Researcher: The target is the Pseudomonas K(+)/H(+) antiporter NhaP2, possibly just one domain of it: MFSQAPQRGLDLRFFGDFVLEGDAQLGAVSALYGLKLEGIDPDMPLSRFITQKVGGAPVVGDQVEWNNTIWTVAVMDGNKIGKVGVRFPEGSRPGPGLFL

The starting minibinder is: SEALREYYRRRAEELARELIEIYRRDGFSISAARFILDVLRDMPYRRIVEVLEEIIRLLKENPGSREAANEANILAVRAAQ

The predicted pose of the binder on its target:
């Protein structure tokens, strides 16, 4: 049985420094974090934008880099991204050799 | 002991490679598999092996399933928190 109880018992901070609603408008998100929006529709939902960057049907844990920032799918709402984690580059974790 | 730690380290590497291959074969983004591995990276190797074996079993029982891939990530986060 699969479960999508994303906030019960999960620490969403594994997905990023901040967790945003997928329906947040990209223009508002960009203004909040001082990101450059390069001719992209500011009314576009974050969920649609990240889906386009993934280039296929997204799953939890999908990550994309945009504006030198890592965006991670944290919660799926059906076929749509429900929540997105955003992680700023300062805290890049050292990768053990195990994972490459 | 040091020999046992090395055994589990090598086993974890094998399972990590298998996880990446499963995601690739099933048409999922490699970044989601790498996220699982990043979530688990600070755990003891024996625990990493146990969690990856469970995740890989789930994915093999449900090939190509997006719901199983989502559950795999949830399992990793729960194990690490």
């Amino acid at each position: 049985m699969f479960s999508q109880a994303p906030q019960r018992g999960l620490d969403l901070r594994f997905f990023g420094d901040f967790v945003l609603e997928g329906d947040a408008q990209l223009g508002a998100v960009s203004a909040l974090y001082g990101l450059k929006l390069e001719g992209i529709d500011p009314d576009m939902p974050l969920s649609r934008f990240i889906t386009q960057k993934v280039g296929g049907a997204p799953v939890v844990g999908d990550q994309v880099e945009w504006n030198n920032t890592i965006w991670t799918v944290a919660v799926m709402d059906g076929n749509k991204i429900g929540k997105v984690g955003v992680r700023f580059p300062e805290g890049s974790r050292p990768g053990p050799g195990l994972f490459l | 002991s040091e020999a046992l730690r090395e055994y589990y380290r090598r086993r974890a590497e094998e399972l990590a490679r298998e996880l990446i291959e499963i995601y690739r074969r099933d048409g999922f983004s490699i970044s989601a598999a790498r996220f699982i591995l990043d979530v688990l990276r600070d755990m003891p190797y024996r625990r990493i092996v146990e969690v990856l074996e469970e995740i890989i079993r789930l994915l093999k029982e449900n090939p190509g399933s997006r719901e199983a891939a989502n559950e795999a990530n949830i399992l990793a986060v729960r194990a690490a928190q």

Modeller: Every structure and every shift in binding discussed here comes from computation, not from measurement.

Researcher: The first step is F35Q, in the binder's second helix. What does the phenylalanine touch, and how does glutamine fare?

Modeller: F35 rests against the target's F14, F15, G61 and T72. With glutamine, predicted affinity is far lower, and the binder has no reliable placement. A flexible amide is probably a poor substitute for a broad, nonpolar ring on this partly aromatic patch.

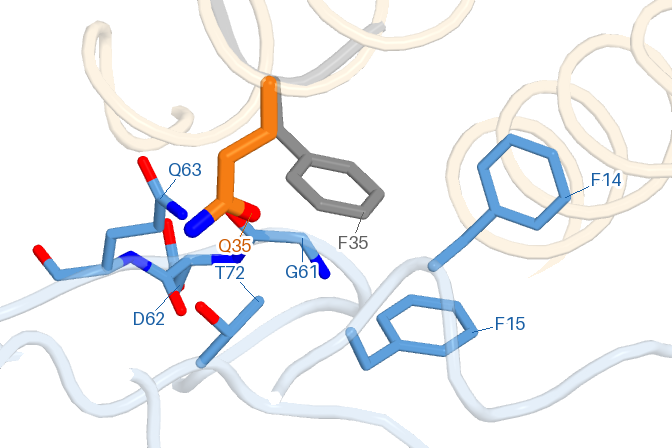
F35Q overlaid on the earlier design's pose near target F14, F15, G61 and T72, with the old side chain gray, the new one orange and target residues blue. Only one of the repeated predictions is pictured each time, with dashes for its possible hydrogen bonds; some don't hold up in repeat predictions, and the text doesn't count them.

Researcher: What about R78I, in the fourth helix?

Modeller: The arginine lies against target L10. The change is predicted to be helpful, so this design becomes the incumbent, our best so far. I78 meets target R8, and binder E71 forms a salt bridge with that same arginine. Binder F35 loses touch with target F14, as does binder Q81 with the side of target D11. Removing a positive charge near R8 plausibly lets it settle against the binder.

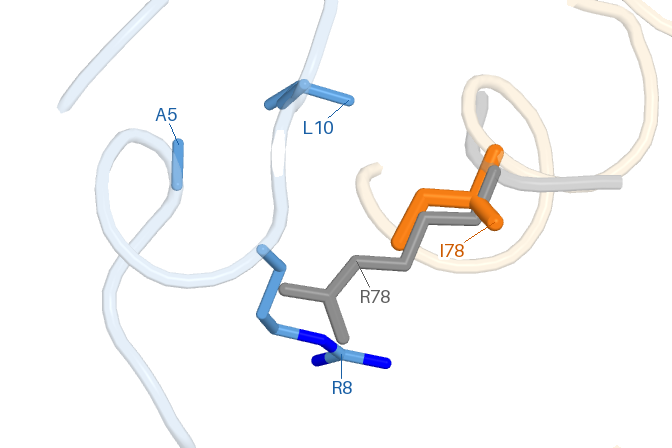
R78I with target A5, R8 and L10.

Researcher: With I78 in place, how does N62M do?

Modeller: In the incumbent, this binder loop residue has no lasting contact with the target. Predicted affinity drops with methionine. It finds no partner either, although binder Q81 gains packing against target L10 and D11. The contacts don't explain the loss.

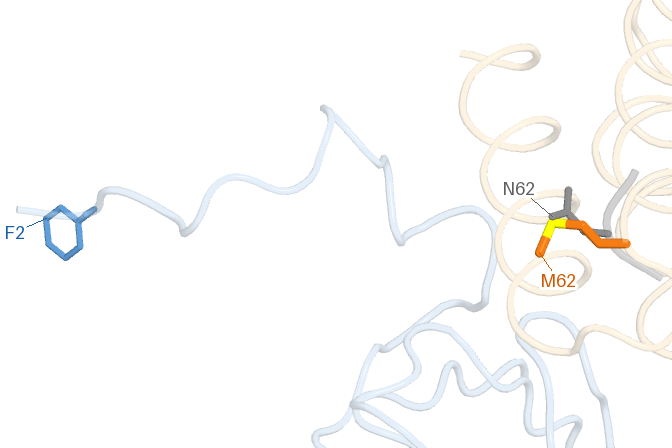
N62M with target F2.

Researcher: And D42Q, in the loop after the second helix?

Modeller: D42 also makes no consistent contact with the target. Glutamine is predicted to be very harmful, and leaves the model unsure where the binder sits. No lost contact accounts for that. The aspartate may support the loop's shape, or its charge may matter, but both are guesses.

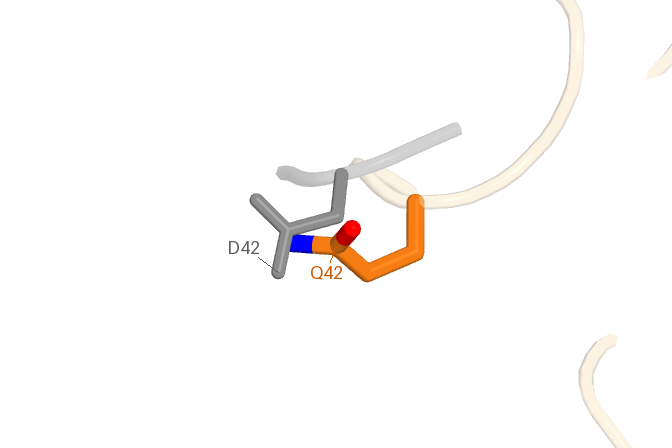
D42Q, with no target residue near enough to be drawn.

Researcher: What happens with F35H?

Modeller: F35 now lies against target F15, G61, Q63 and T72. Histidine gives much lower predicted affinity, with no dependable bound arrangement. It keeps a ring, but a smaller and more polar one. Taken with glutamine, this suggests that the site needs hydrophobic bulk, and that a flat side chain is not enough.

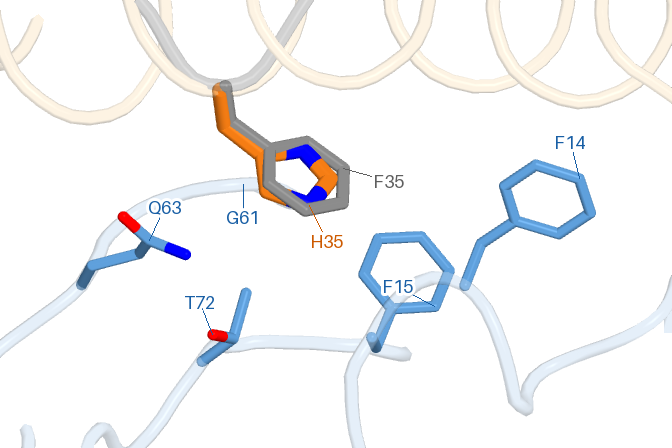
F35H with target F14, F15, G61, Q63 and T72.

Researcher: Next is L58T, in the binder's third helix.

Modeller: The leucine leans on target F2. The change is predicted to be strongly harmful. Threonine still reaches F2, but binder S31 loses its hydrogen bond to target D62, binder E67 leaves F2, and binder E71 loses its bridge to target R8. New packing of binder F35 on target F14 and binder Q81 on target D11 doesn't compensate. Such scattered effects suggest that a short, beta-branched residue disturbs how the binder's helices fit together.

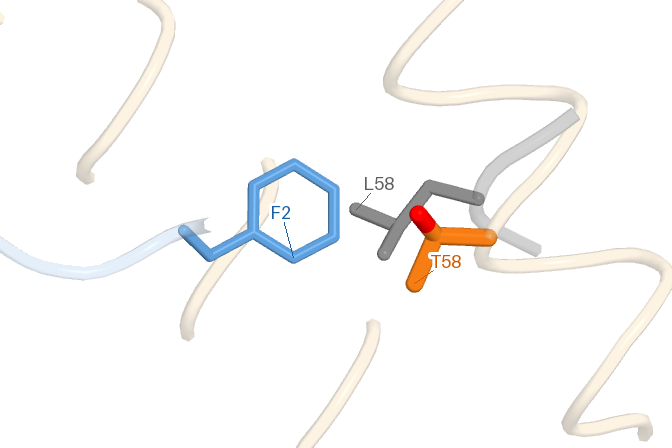
L58T with target F2.

Researcher: How about A32H, in the second helix?

Modeller: The alanine sits against G61 and D62 in a target strand. Predicted affinity falls sharply, and no convincing complex emerges. Glycine has no side chain, so the helix can come close to the target's backbone here. There is probably room for a methyl group but not for a histidine ring.

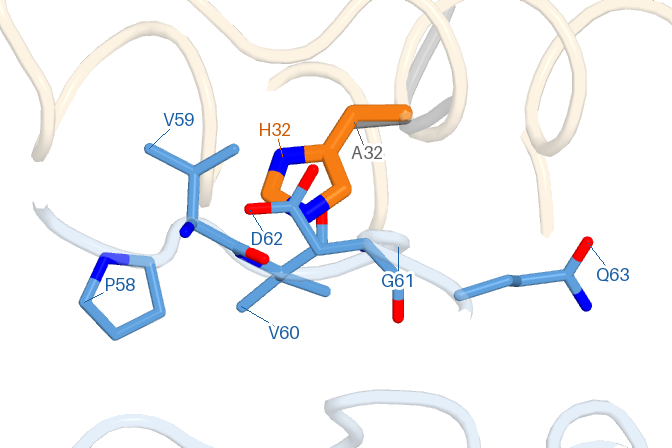
A32H overlaid on the earlier design's pose, with target P58 through Q63.

Researcher: What does S29Q do, in the loop just before that helix?

Modeller: In the incumbent, the serine only grazes target D62. Predicted affinity is higher with glutamine, and the change joins R78I in the new incumbent. Q29 brushes target V54 as well as D62, while binder N70 gains contact with target M76. The longer polar side chain may suit the rim of the interface, though such light contacts leave the reason uncertain.

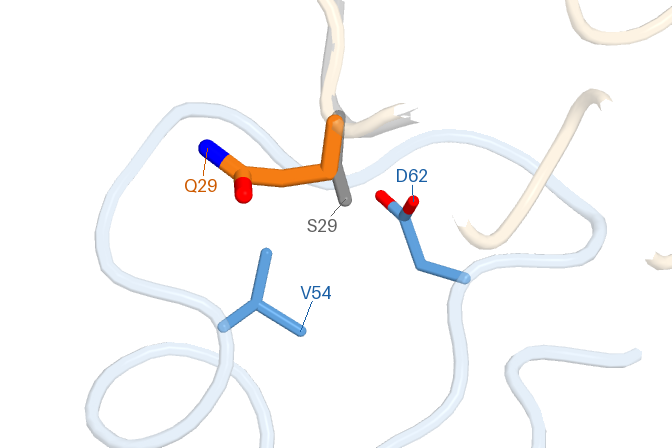
S29Q with target V54 and D62.

Researcher: R46E reverses a charge in the third helix. What follows?

Modeller: R46 has no regular partner on the target. The reversal is predicted to be harmless, with no clear gain, so the incumbent keeps arginine. Glutamate makes no stable contact either, and the position seems too far from the target for its charge to matter much.

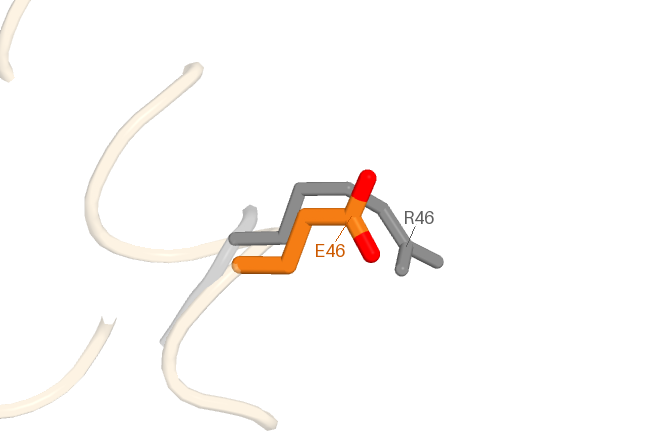
R46E, with no target residue within drawing range.

Researcher: And I74K, in the fourth helix?

Modeller: The isoleucine nestles against target Q4 and L10. With lysine, predicted affinity is much lower. K74 keeps L10 but loses Q4. Binder S31's hydrogen bond to target D62 also goes, as does the packing of binder E67 on target F2 and binder N70 on target M76. Lysine likely covers the leucine less well, and it brings a positive charge back near target R8.

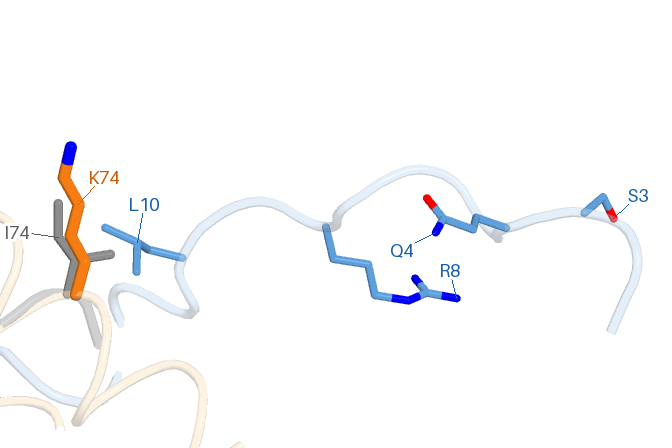
I74K with target S3, Q4, R8 and L10.

Researcher: Back at binder position 29, what about Q29H?

Modeller: The glutamine lightly touches target V54 and D62. Histidine is predicted to be harmful, so glutamine stays. The ring packs more fully against V54 but no longer touches D62, which shows that closer packing need not raise predicted affinity. Glutamine may combine reach and flexibility in a way that neither short serine nor stiffer histidine can.

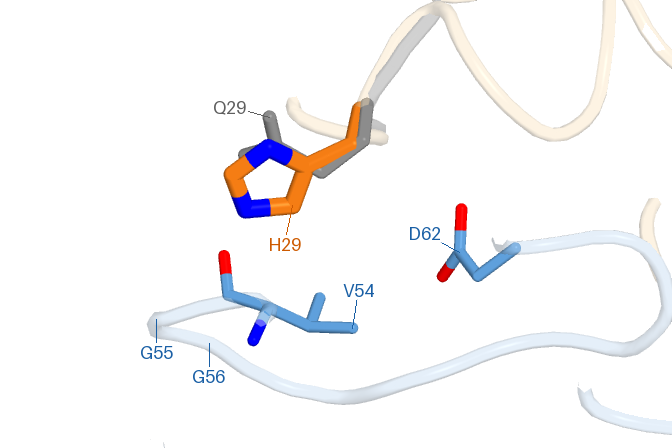
Q29H with target V54, G55, G56 and D62.

Researcher: How does E71Q turn out, in the fourth helix?

Modeller: The glutamate lies against target F2 and pairs with target R8. Predicted affinity goes down, and Q71 holds on to neither residue. Since the two side chains are nearly the same shape, the negative charge is probably what keeps this position engaged.

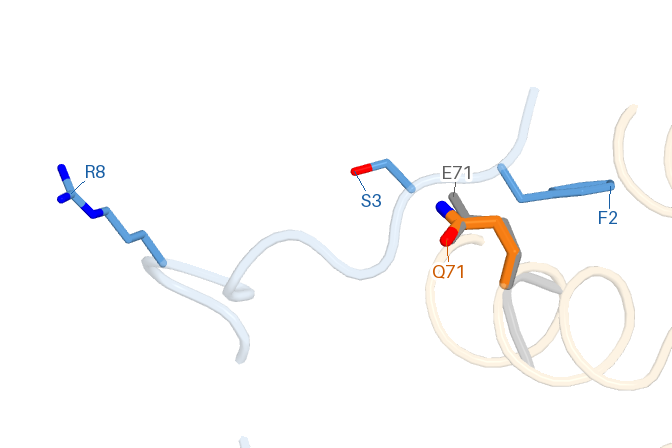
E71Q with target F2, S3 and R8.

Researcher: What about S31Y, in the second helix?

Modeller: The serine hydrogen-bonds to target D62 and to the backbone of Q63, and also rests against Q63. Tyrosine is predicted to be severely harmful, and the binder's placement becomes uncertain. It still has a hydroxyl, but at the far end of a large ring. That presumably puts the same bonds out of reach and crowds the strand.

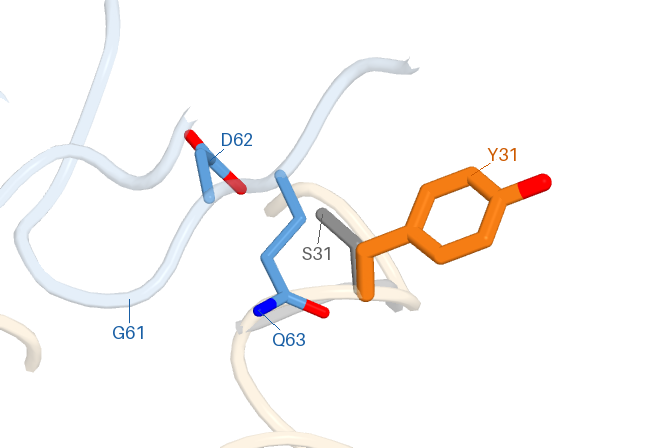
S31Y overlaid on the earlier design's pose, with target G61, D62 and Q63.

Researcher: L58I swaps leucine for its isomer. What is the result?

Modeller: L58, in the third helix, contacts target F2. Predicted affinity is far lower. Both I58 and binder E67 lose hold of F2, though binder Q81 gains packing on target D11. Isoleucine is about as hydrophobic as leucine, so shape is the likelier cause. Like threonine, it branches right beside the backbone, which may fit poorly in this helix.

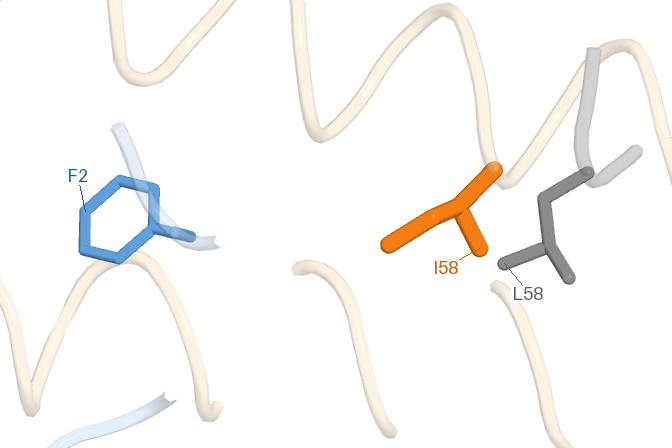
L58I with target F2.

Researcher: What does N73A do, in the fourth helix?

Modeller: The asparagine lies against target V60 and hydrogen-bonds to its backbone. This step is predicted to be helpful, and the incumbent now carries A73 along with I78 and Q29. Alanine gives up the hydrogen bond but keeps the packing on V60. The bond may not have repaid the cost of taking an amide out of water, and alanine also favors a helix more than asparagine does.

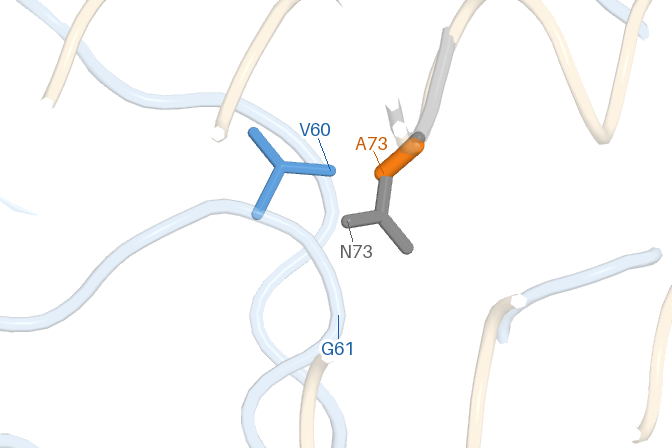
N73A with target V60 and G61.

Researcher: And V77I, one turn further along?

Modeller: The valine sits among target L10, F14 and F15. Predicted affinity is essentially unchanged, so the incumbent keeps valine. Isoleucine touches the same residues. This hydrophobic patch apparently has room for the extra carbon but gains nothing from it.

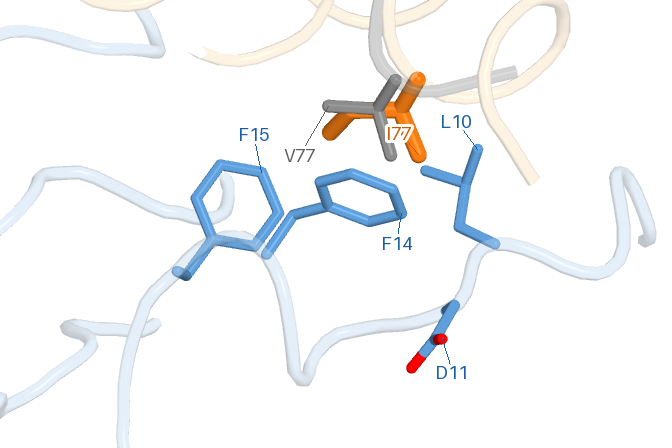
V77I with target L10, D11, F14 and F15.

Researcher: How does A68S fare, in the same helix?

Modeller: The alanine just skims target F2. Serine is predicted to be harmless but no improvement, and is not carried forward. It makes no lasting contact, and binder E67 also slips off F2. Those contacts seem to contribute little, so E67's departure from F2 is unlikely to explain the earlier losses at positions 58 and 74 by itself.

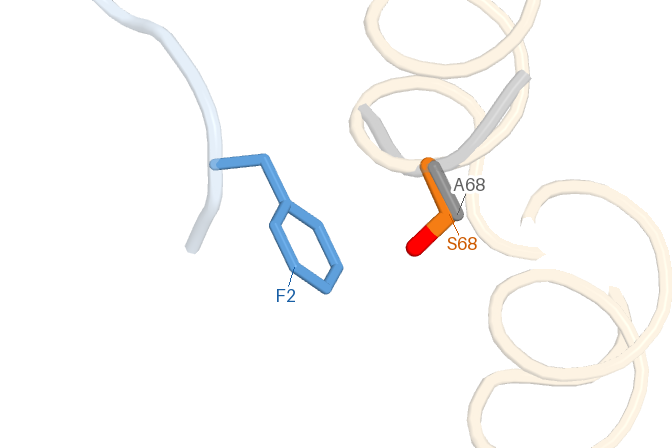
A68S with target F2.

Researcher: Which design comes out best overall?

Modeller: The one carrying R78I, S29Q and N73A. Its predicted affinity is far higher than the starting design's, and its interface is modelled with confidence. Its sequence is: SEALREYYRRRAEELARELIEIYRRDGFQISAARFILDVLRDMPYRRIVEVLEEIIRLLKENPGSREAANEAAILAVIAAQ

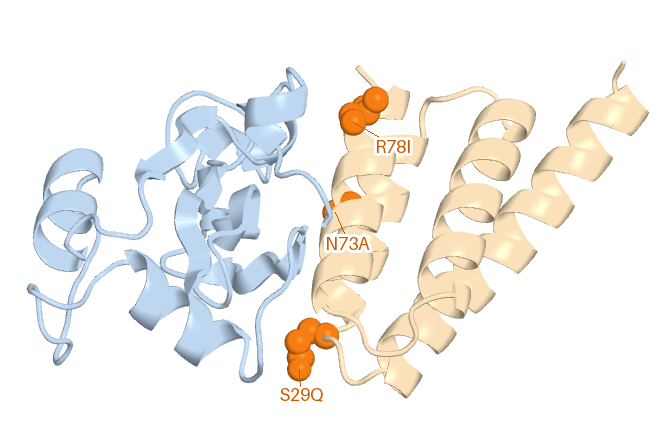
The whole final complex, with the target pale blue, the binder pale orange and side chains that differ from the start shown as orange spheres.

Researcher: So what does this target want from a binder?

Modeller: The predictions favor an interface carried mainly by the binder's second and fourth helices. Along the target's G61 to Q63 strand, they favor a small hydrogen-bonding serine at binder position 31, a compact alanine at 32 and a large hydrophobic ring at 35, which also reaches target F15. Glutamine does best of the residues tried at 29, on the rim.

On the fourth helix, they favor alanine at 73 against target V60, and nonpolar side chains at 74 and 77 over target L10, with valine or isoleucine at 77 also meeting F14 and F15. Near target R8, they favor a negative charge at binder position 71 and isoleucine over arginine at 78. Binder R66, N70 and Q81 hydrogen-bond to the target's backbone in the model, but no step tests their worth.

The predictions argue against bulk at binder positions 31 and 32, polar replacements at 35, positive charge at 74 or 78, and beta-branched residues in place of L58 beside target F2. Positions 46 and 68 tolerate the changes tried, but distance from the target is no guarantee of freedom: the predictions also favor keeping the binder's loop residues D42 and N62, though neither holds a steady contact.